The starting design is a 123-residue nanobody, modelled against a transglycosylase from Bacillales, or possibly one domain of that protein.

Target sequence: MKTTCDAGCKKVFTITKFKTKKVKSGIEKTFFRCTHCKYEYVAYYSSAETLKLQKEMRQLHAKMRTGDINNLLKEEALLKAKVKQSMDDARRIAEG

Starting nanobody sequence: QVQLVETGGGLVQAGGSLRLSCVASGGTSSIYIMGWFRQAPGKERDFVAGIYIDDGTTYYQDSVKGRFTISRDNAKNTVYLQMNSLKPEDTAVYYCKAWVRNPFQPFTLDDVWGRGTLVTVSS

Structure prediction before any mutation:
């Protein structure tokens, strides 16, 4: 996947690999770097709560294919908001 | 990355028909589901119809079953909503939505929304 190094050297580079690194107890970051200037781009932060919620999201999406999508859409929206909140919480802990 | 543009809205008399189009561009191979939502003044945005891009399976809200048909043209990256037997209560801004696979977060689907197209059904 190609992108522009907007925060660094402004050159186009290819994202080929994500790395995951522990940044605090129970908090990880997932990131990639510009191949030219090595500027680090964090894709997201995650916690144990984030991983639990992501598992629930996978299960919900599987149900949507075989179940009543109308009833599951409200549940999907609520769960998606919880996943986003858990990533934001993990980011605040990592950056705090 | 994925962008959606709706067309086909307008003014139509009750009992009439209208066809909405939603053209997807960008990383369209990552689209899992496309669908239509609508929002009437003072109301929440409600699901109307959806289609799975891989096998064409369709779903409809009960209030539109038998009147509306969702369809796809994968060669044009376009989803259609054929709306027949229109009623004044169908008046709303109609939004196209895509559920898009995120290669960087493989356990989630990203929401992409169009800008909406206004459908007005006069009595």
């Amino acid at each position: 996947m190609k992108t522009t190094c907007d925060a660094g050297c402004k050159k186009v580079f290819t994202i080929t690999k994500f790395k995951t690194k522990k940044v605090k107890s129970g908090i990880e970051k997932t990131f990639f770097r510009c191949t030219h200037c090595k500027y680090e781009y964090v894709a997201y932060y995650s916690s144990a709560e984030t991983l639990k919620l992501q598992k629930e999201m996978r299960q919900l999406h599987a149900k949507m294919r075989t179940g009543d999508i109308n009833n599951l859409l409200k549940e999907e929206a609520l769960l998606k908001a919880k996943v986003k909140q858990s990533m934001d919480d993990a980011r605040r802990i990592a950056e705090g | 990355q994925v962008q959606l543009v709706e067309t086909g809205g307008g003014l139509v008399q009750a009992g009439g028909s209208l066809r909405l189009s939603c053209v997807a561009s960008g990383g369209t191979s990552s689209i899992y589901i496309m669908g239509w939502f609508r929002q009437a003044p003072g109301k929440e945005r409600d699901f109307v119809a959806g289609i799975y891009i891989d096998d064409g399976t369709t779903y409809y809200q009960d209030s539109v079953k038998g009147r509306f048909t969702i369809s796809r043209d994968n060669a044009k990256n376009t989803v259609y909503l054929q709306m027949n037997s229109l009623k004044p209560e169908d008046t709303a801004v109609y939004y196209c939505k895509a559920w898009v696979r995120n290669p960087f977060q493989p356990f989630t689907l990203d929401d992409v929304w169009g800008r909406g197209t206004l459908v007005t059904v006069s009595s």

Residues are numbered sequentially along each chain, without an antibody numbering scheme. The structures and the effects on binding all come from computation, so they are plausible estimates and none has been measured.

The nanobody sits mostly against a helical part of the target. Its CDR1 residue Tyr32 and CDR2 residues Tyr52, Asp54, Asp55 and Tyr59 gather around target Arg65. Framework residues Phe37 and Phe47 cover target Leu73, with Phe47 also reaching Ile69. In CDR3, Trp99 meets target Leu73 and Glu76, Phe107 and Leu109 lie along the stretch from Gln54 to His61, and Asp111 pairs with Lys80. The same loop extends toward the target's strands, where Phe104 touches Met1, Ile15 and nearby Phe18, and Gln105 rests on Tyr44.

The first mutant changes aspartate 54 to tryptophan in CDR2 and is expected to be a weaker binder. Asp54 forms a salt bridge with target Arg65, which a neutral indole cannot reproduce. The mutant has no reliably predicted placement on the target, so the lost charge pair is only a likely explanation.

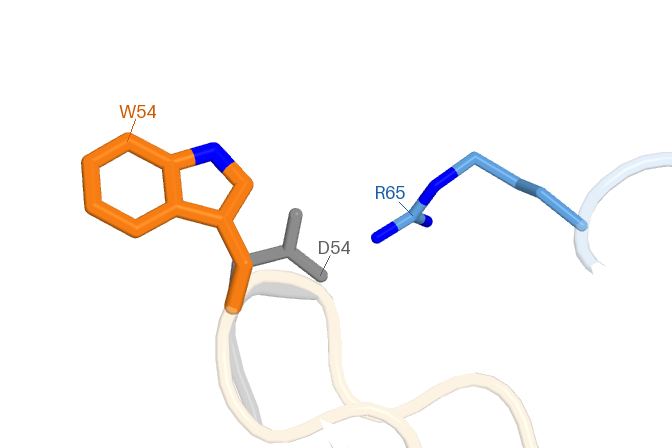
Aspartate 54 to tryptophan, overlaid on the earlier design's pose beside target Arg65, with the old side chain gray, the new one orange and target residues blue. Here and below, any dashes link polar atoms that lie close in one sampled model; the discussion ignores those that don't recur across predictions.

With leucine 109 to tryptophan in CDR3, predicted binding stays about the same. Leu109 lies against target His61, and its backbone hydrogen bonds to Lys80. Tryptophan keeps both interactions and spreads onto Met57, Glu76 and Lys80, while binder Tyr52 loses its hydrogen bond to the Arg65 backbone. There appears to be room for a large ring, but no net benefit, and leucine stays.

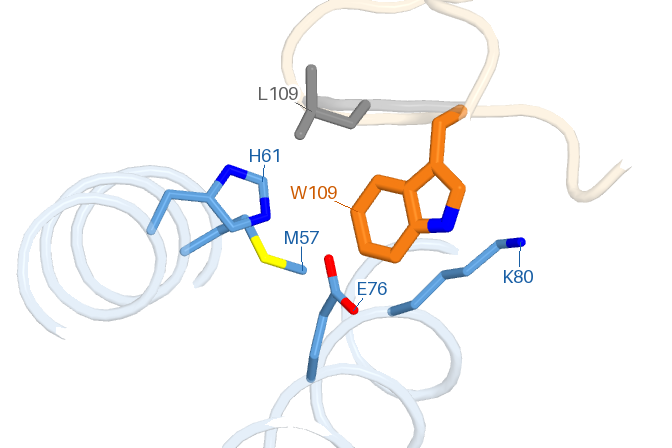
Leucine 109 to tryptophan, with target Met57, His61, Glu76 and Lys80.

Changing phenylalanine 107 to glutamate, also in CDR3, gives a binder expected to be about as strong as the start. The phenyl ring contacts target Gln54 and Arg58. Glutamate lets go of Gln54 but stays against Arg58 and forms a salt bridge with it, and binder Tyr59 picks up target Met64. Charge pairing may roughly repay the lost packing. The edit is not kept.

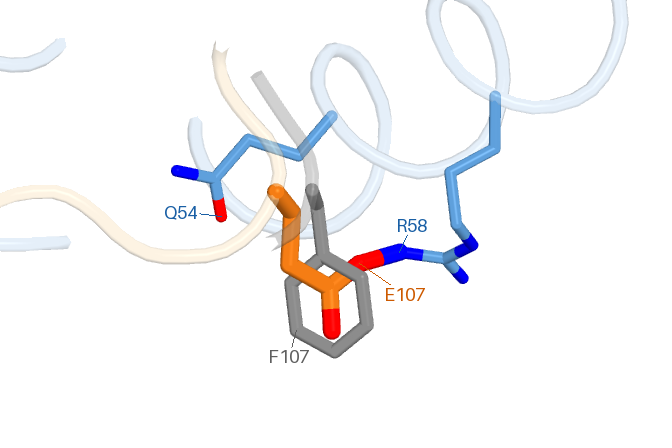
Phenylalanine 107 to glutamate, with target Gln54 and Arg58.

Lysine 97 to asparagine, at the base of CDR3, is expected to make a weaker binder. Lys97 only grazes target Glu76, yet the mutant cannot be placed with confidence. The lysine may offset the negative charge where binder Asp111 approaches Glu76, or it may support the loop, but so light a contact does not settle the reason.

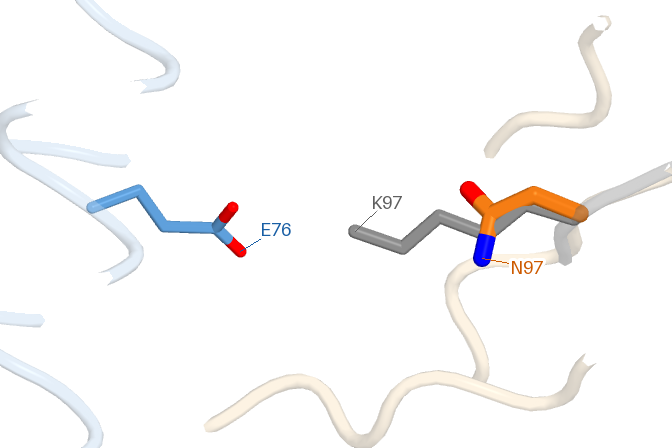
Lysine 97 to asparagine, overlaid on the earlier design's pose near target Glu76.

The mutant with tyrosine 32 to serine in CDR1 is expected to be a much stronger binder. Tyr32 lies against target Arg65 and hydrogen bonds to it, whereas serine makes no lasting contact with the target, so the contacts do not explain the gain. One possibility is that the large ring crowds an arginine already well served by CDR2. This mutant becomes the working design.

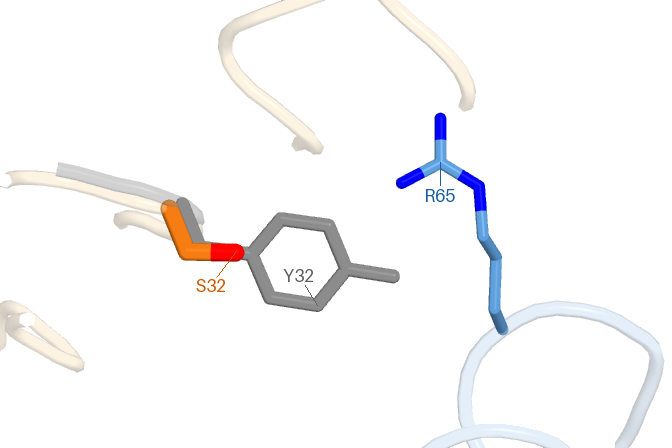
Tyrosine 32 to serine, with target Arg65.

Aspartate 54 to tryptophan comes up again, now alongside Ser32, and a much weaker binder is expected. The salt bridge to target Arg65 disappears and the indole finds no consistent partner. Binder Tyr59 gains contact with the arginine, apparently without making up the loss. The same edit has now cost predicted strength in both backgrounds, which points to the carboxylate as important.

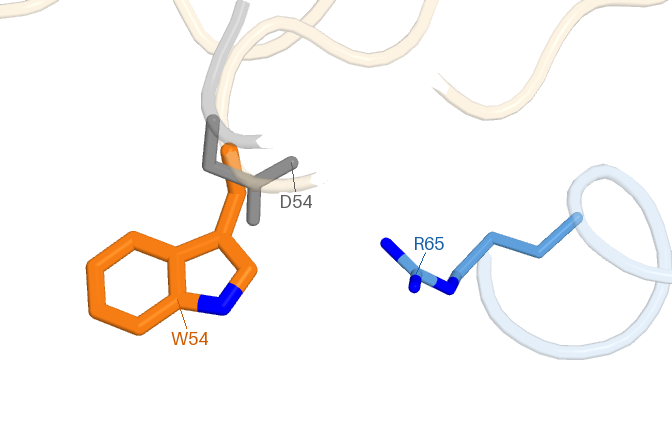
Aspartate 54 to tryptophan in the Ser32 design, with target Arg65.

Changing tyrosine 52 to arginine in CDR2 is expected to leave a far weaker binder than the working design. Tyr52 rests against target Arg65 and hydrogen bonds to its backbone. The edit removes that ring and brings a positive charge close to another, which could be repulsive. No dependable pose emerges to check this against.

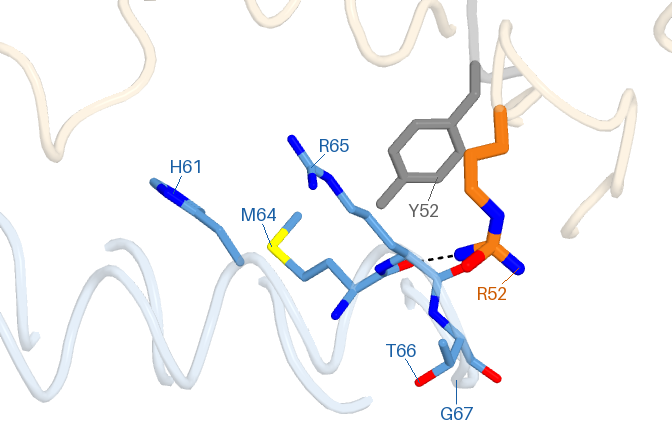
Tyrosine 52 to arginine, with target His61, Met64, Arg65, Thr66 and Gly67.

For isoleucine 33 to tyrosine in CDR1, the expectation is a much weaker binder. Ile33 just brushes target Met64, and the mutant's position on the target is uncertain. A long, rigid ring may not fit where the compact isoleucine sits, or it may disturb the neighbouring loops. A residue with little contact is not necessarily free to grow.

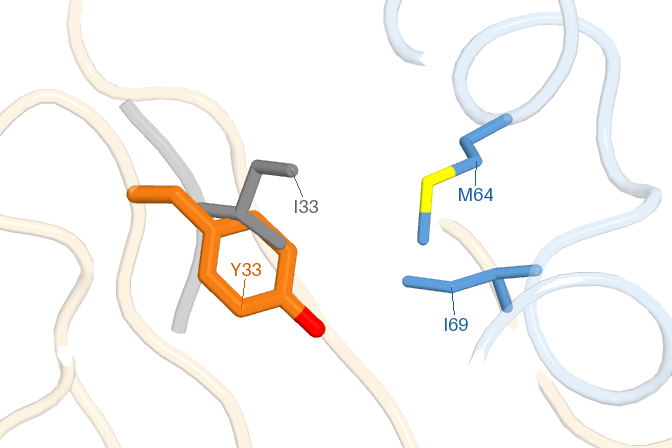
Isoleucine 33 to tyrosine, with target Met64 and Ile69.

Leucine 109 to serine is expected to give a weaker binder. Serine keeps the backbone hydrogen bond to target Lys80 and adds one from its hydroxyl, but gives up the packing on His61. Elsewhere, binder Tyr59 gains contact with Arg65, while Trp99 loses its hydrogen bond to Glu76 and Gln105 leaves Tyr44. Since tryptophan is tolerated here, covering His61 seems to matter more than the extra polar bond.

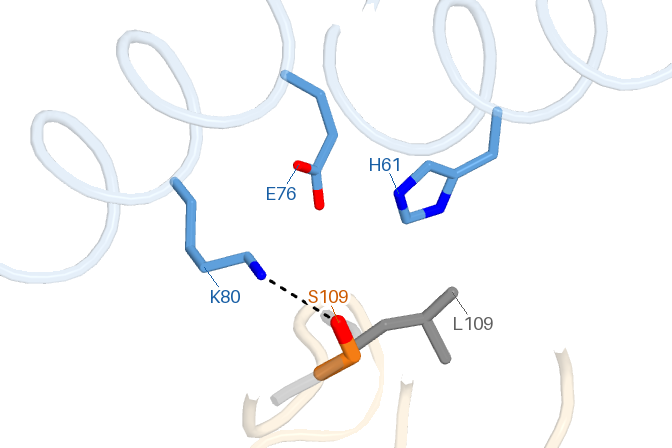
Leucine 109 to serine, with target His61, Glu76 and Lys80.

The mutant with threonine 108 to glutamine in CDR3 is expected to bind about as well as the working design. Threonine lightly touches target Met57, His61 and Val83, and glutamine only skims Val83. Binder Phe107 gains contact with Tyr44 as Phe104 loses Ala43. Neither polar side chain engages this largely nonpolar spot firmly, and threonine stays.

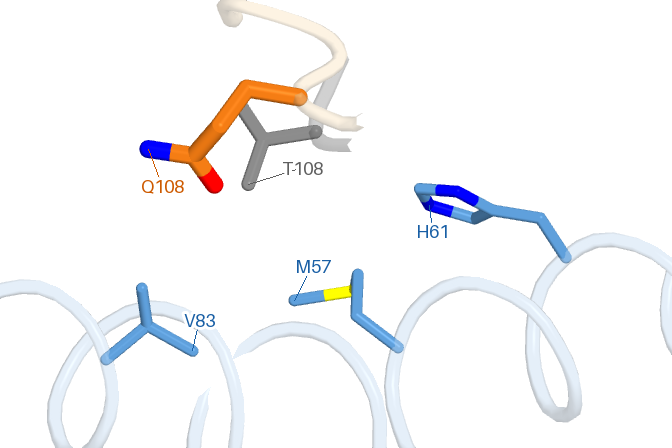
Threonine 108 to glutamine, with target Met57, His61 and Val83.

Changing glutamine 105 to valine in CDR3 yields what is expected to be a stronger binder. In the working design Gln105 lies against target Tyr44 and Met87, and valine has the same partners. The gain may therefore come from the character of the contact: a compact hydrocarbon suits an aromatic ring and a methionine, with no amide to strip of water. Val105 joins Ser32 in the working design.

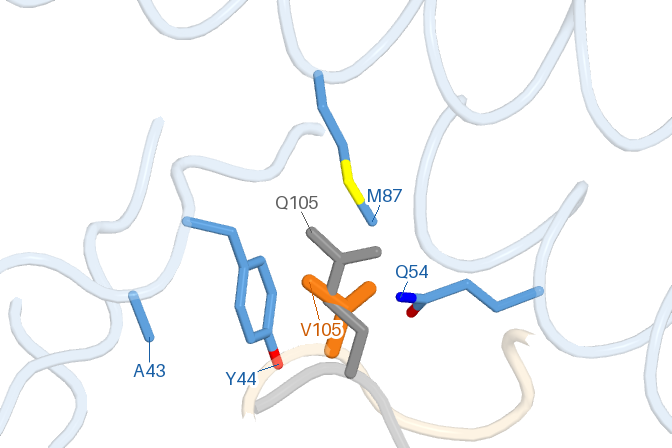
Glutamine 105 to valine, with target Ala43, Tyr44, Gln54 and Met87.

Phenylalanine 104 to tyrosine, next door, leaves predicted strength essentially unchanged. Phe104 sits in a hydrophobic patch of target Met1, Ile15, Phe18, Phe32 and Ala43. Tyrosine keeps these neighbours except Ile15, and its hydroxyl gains no hydrogen bond to the target. Either ring seems to serve, and the working design keeps phenylalanine.

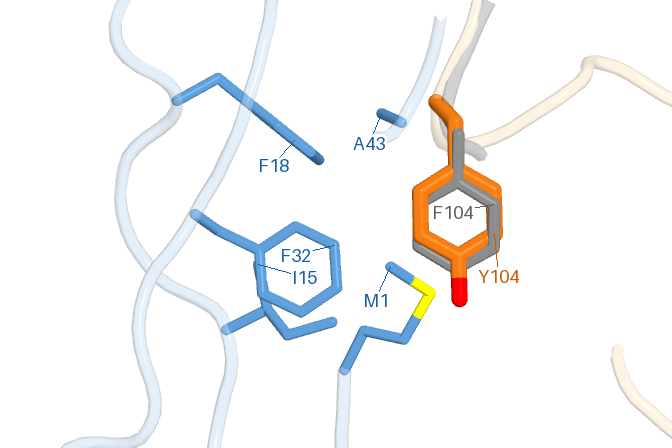
Phenylalanine 104 to tyrosine, with target Met1, Ile15, Phe18, Phe32 and Ala43.

With aspartate 54 to tyrosine, the nanobody is expected to be a weaker binder. The salt bridge with target Arg65 is lost, and tyrosine does not settle against the target. Aromatic rings can stack on arginine, but neither one tried here is seen to do so. The position seems to need a negative charge, a small side chain, or both.

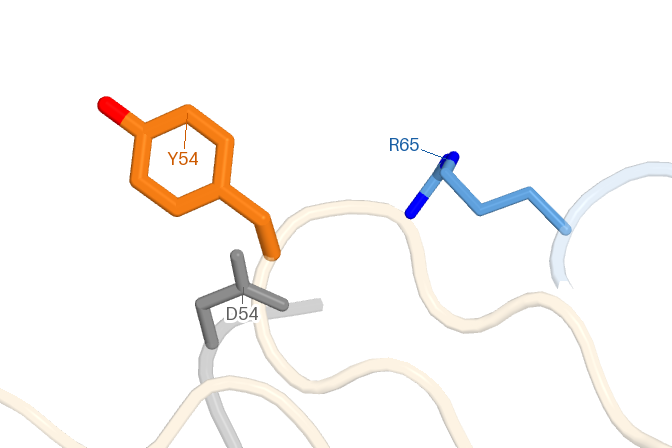
Aspartate 54 to tyrosine, with target Arg65.

Threonine 108 to isoleucine is expected to produce a stronger binder. Thr108 has no persistent target contact in the current working design, while isoleucine packs against Val83. Its neighbour Phe107 also gains target Tyr44, Val83 and Met87, although the Trp99 hydrogen bond to Glu76, the Phe104 contact with Ala43 and the Pro106 contact with Tyr44 are lost. Given that glutamine changes little here, nonpolar bulk probably helps, perhaps by seating the loop differently. Ile108 is carried into the working design.

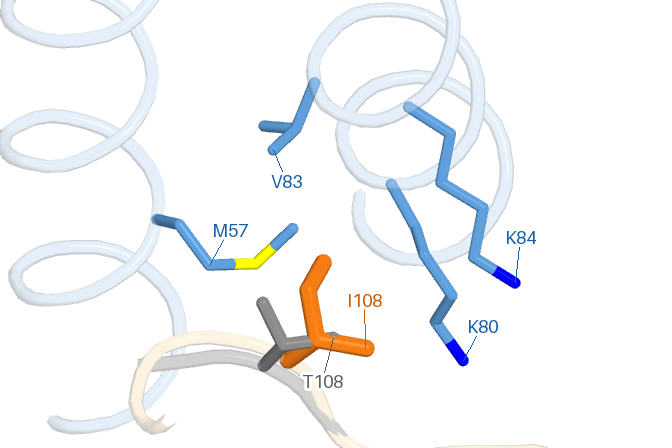
Threonine 108 to isoleucine, with target Met57, Lys80, Val83 and Lys84.

A weaker binder is expected from asparagine 102 to serine in CDR3. Neither residue holds a contact with the target, but the loop's packing shifts. Binder Phe107 loses Tyr44, Val83 and Met87, while Phe104 regains Ala43 and Pro106 regains Tyr44, largely undoing the rearrangement that came with Ile108. Asn102 may act indirectly by holding the loop in shape.

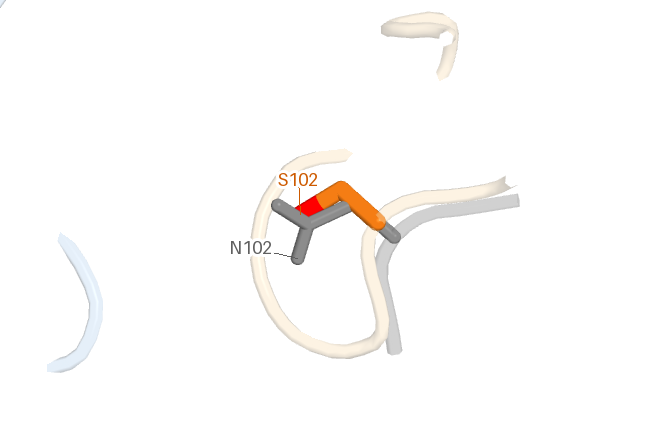
Asparagine 102 to serine, with no target residue close enough to be drawn.

After aspartate 55 to asparagine in CDR2, the binder is expected to be neither stronger nor weaker to any clear degree. The salt bridge with target Arg65 fades to a glancing contact, and binder Tyr52 loses its hydrogen bond to the Arg65 backbone. This charge appears dispensable while Asp54 remains, though the edit is also gentler than the aromatic ones at position 54. Asp55 stays.

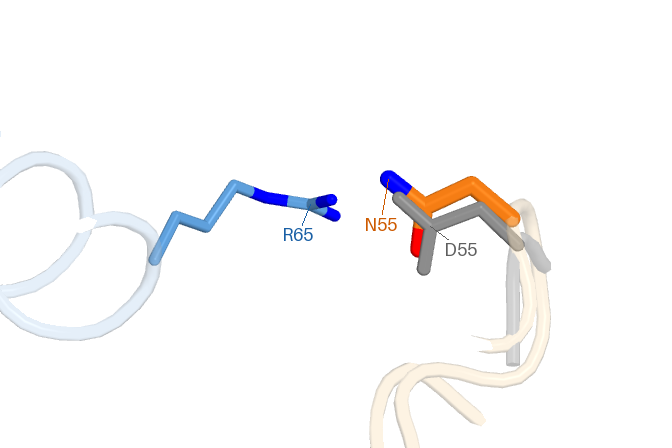
Aspartate 55 to asparagine, with target Arg65.

The mutant with leucine 109 to alanine is expected to be a weaker binder. The backbone still hydrogen bonds to target Lys80, but a methyl group no longer reaches His61. Binder Ile108 gains contact with Lys84, and Tyr59 gains Gly67 while losing its hydrogen bond to the Met64 backbone. Alanine and serine both lose His61 and predicted strength, whereas tryptophan keeps both, suggesting that size matters here.

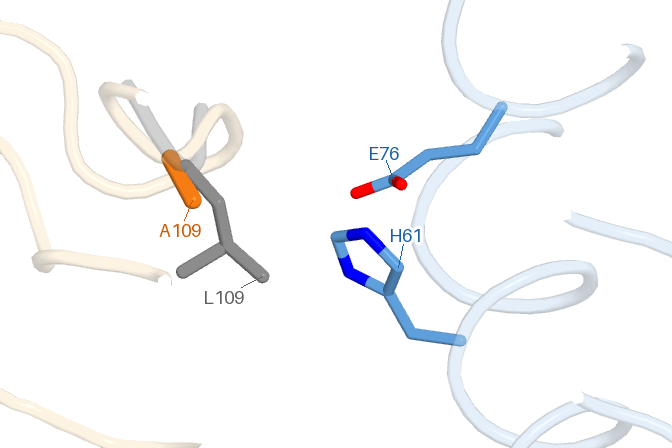
Leucine 109 to alanine, with target His61 and Glu76.

The best design overall carries tyrosine 32 to serine, glutamine 105 to valine and threonine 108 to isoleucine. It is expected to be a much stronger binder than the start, and its interface is predicted with confidence.

Final nanobody sequence: QVQLVETGGGLVQAGGSLRLSCVASGGTSSISIMGWFRQAPGKERDFVAGIYIDDGTTYYQDSVKGRFTISRDNAKNTVYLQMNSLKPEDTAVYYCKAWVRNPFVPFILDDVWGRGTLVTVSS

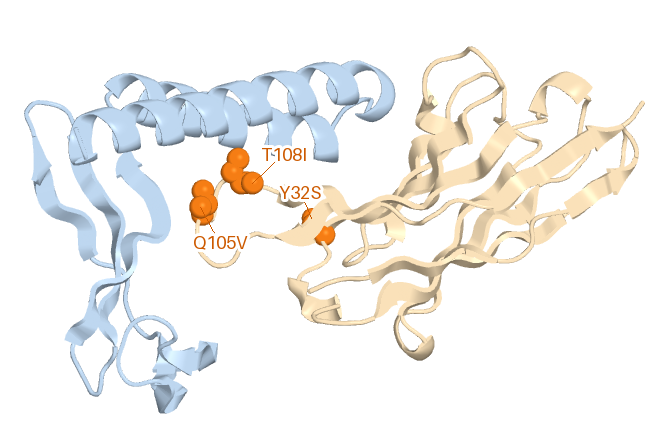
The whole final complex, with the target pale blue, the binder pale orange and the side chains that differ from the start shown as orange spheres.

Against this target, the predictions favor a polar grip on Arg65 together with broad hydrophobic packing from CDR3. Around the arginine, they prefer binder Asp54 and Tyr52, with a small serine at 32, and they accept a neutral amide at 55. Binder Tyr59 bonds to the backbone of target Met64 and Arg65, Phe37, Phe47 and Trp99 cover the Ile69 and Leu73 surface, and Asp111 pairs with Lys80, though these positions are not tested by any edit.

In CDR3, the predictions favor an aromatic ring at 104 for the patch around target Met1 and Phe18, valine at 105 against Tyr44 and Met87, isoleucine at 108 against Val83, and a side chain at 109 large enough to cover His61. Binder Phe107 ends up against Tyr44, Gln54, Val83 and Met87, and glutamate is shown to be tolerated there only in the starting design. The predictions argue against aromatics at 54, arginine at 52, tyrosine at 32 or 33 and small residues at 109. They also favor keeping Lys97 and Asn102, which seem to matter despite making little or no contact with the target.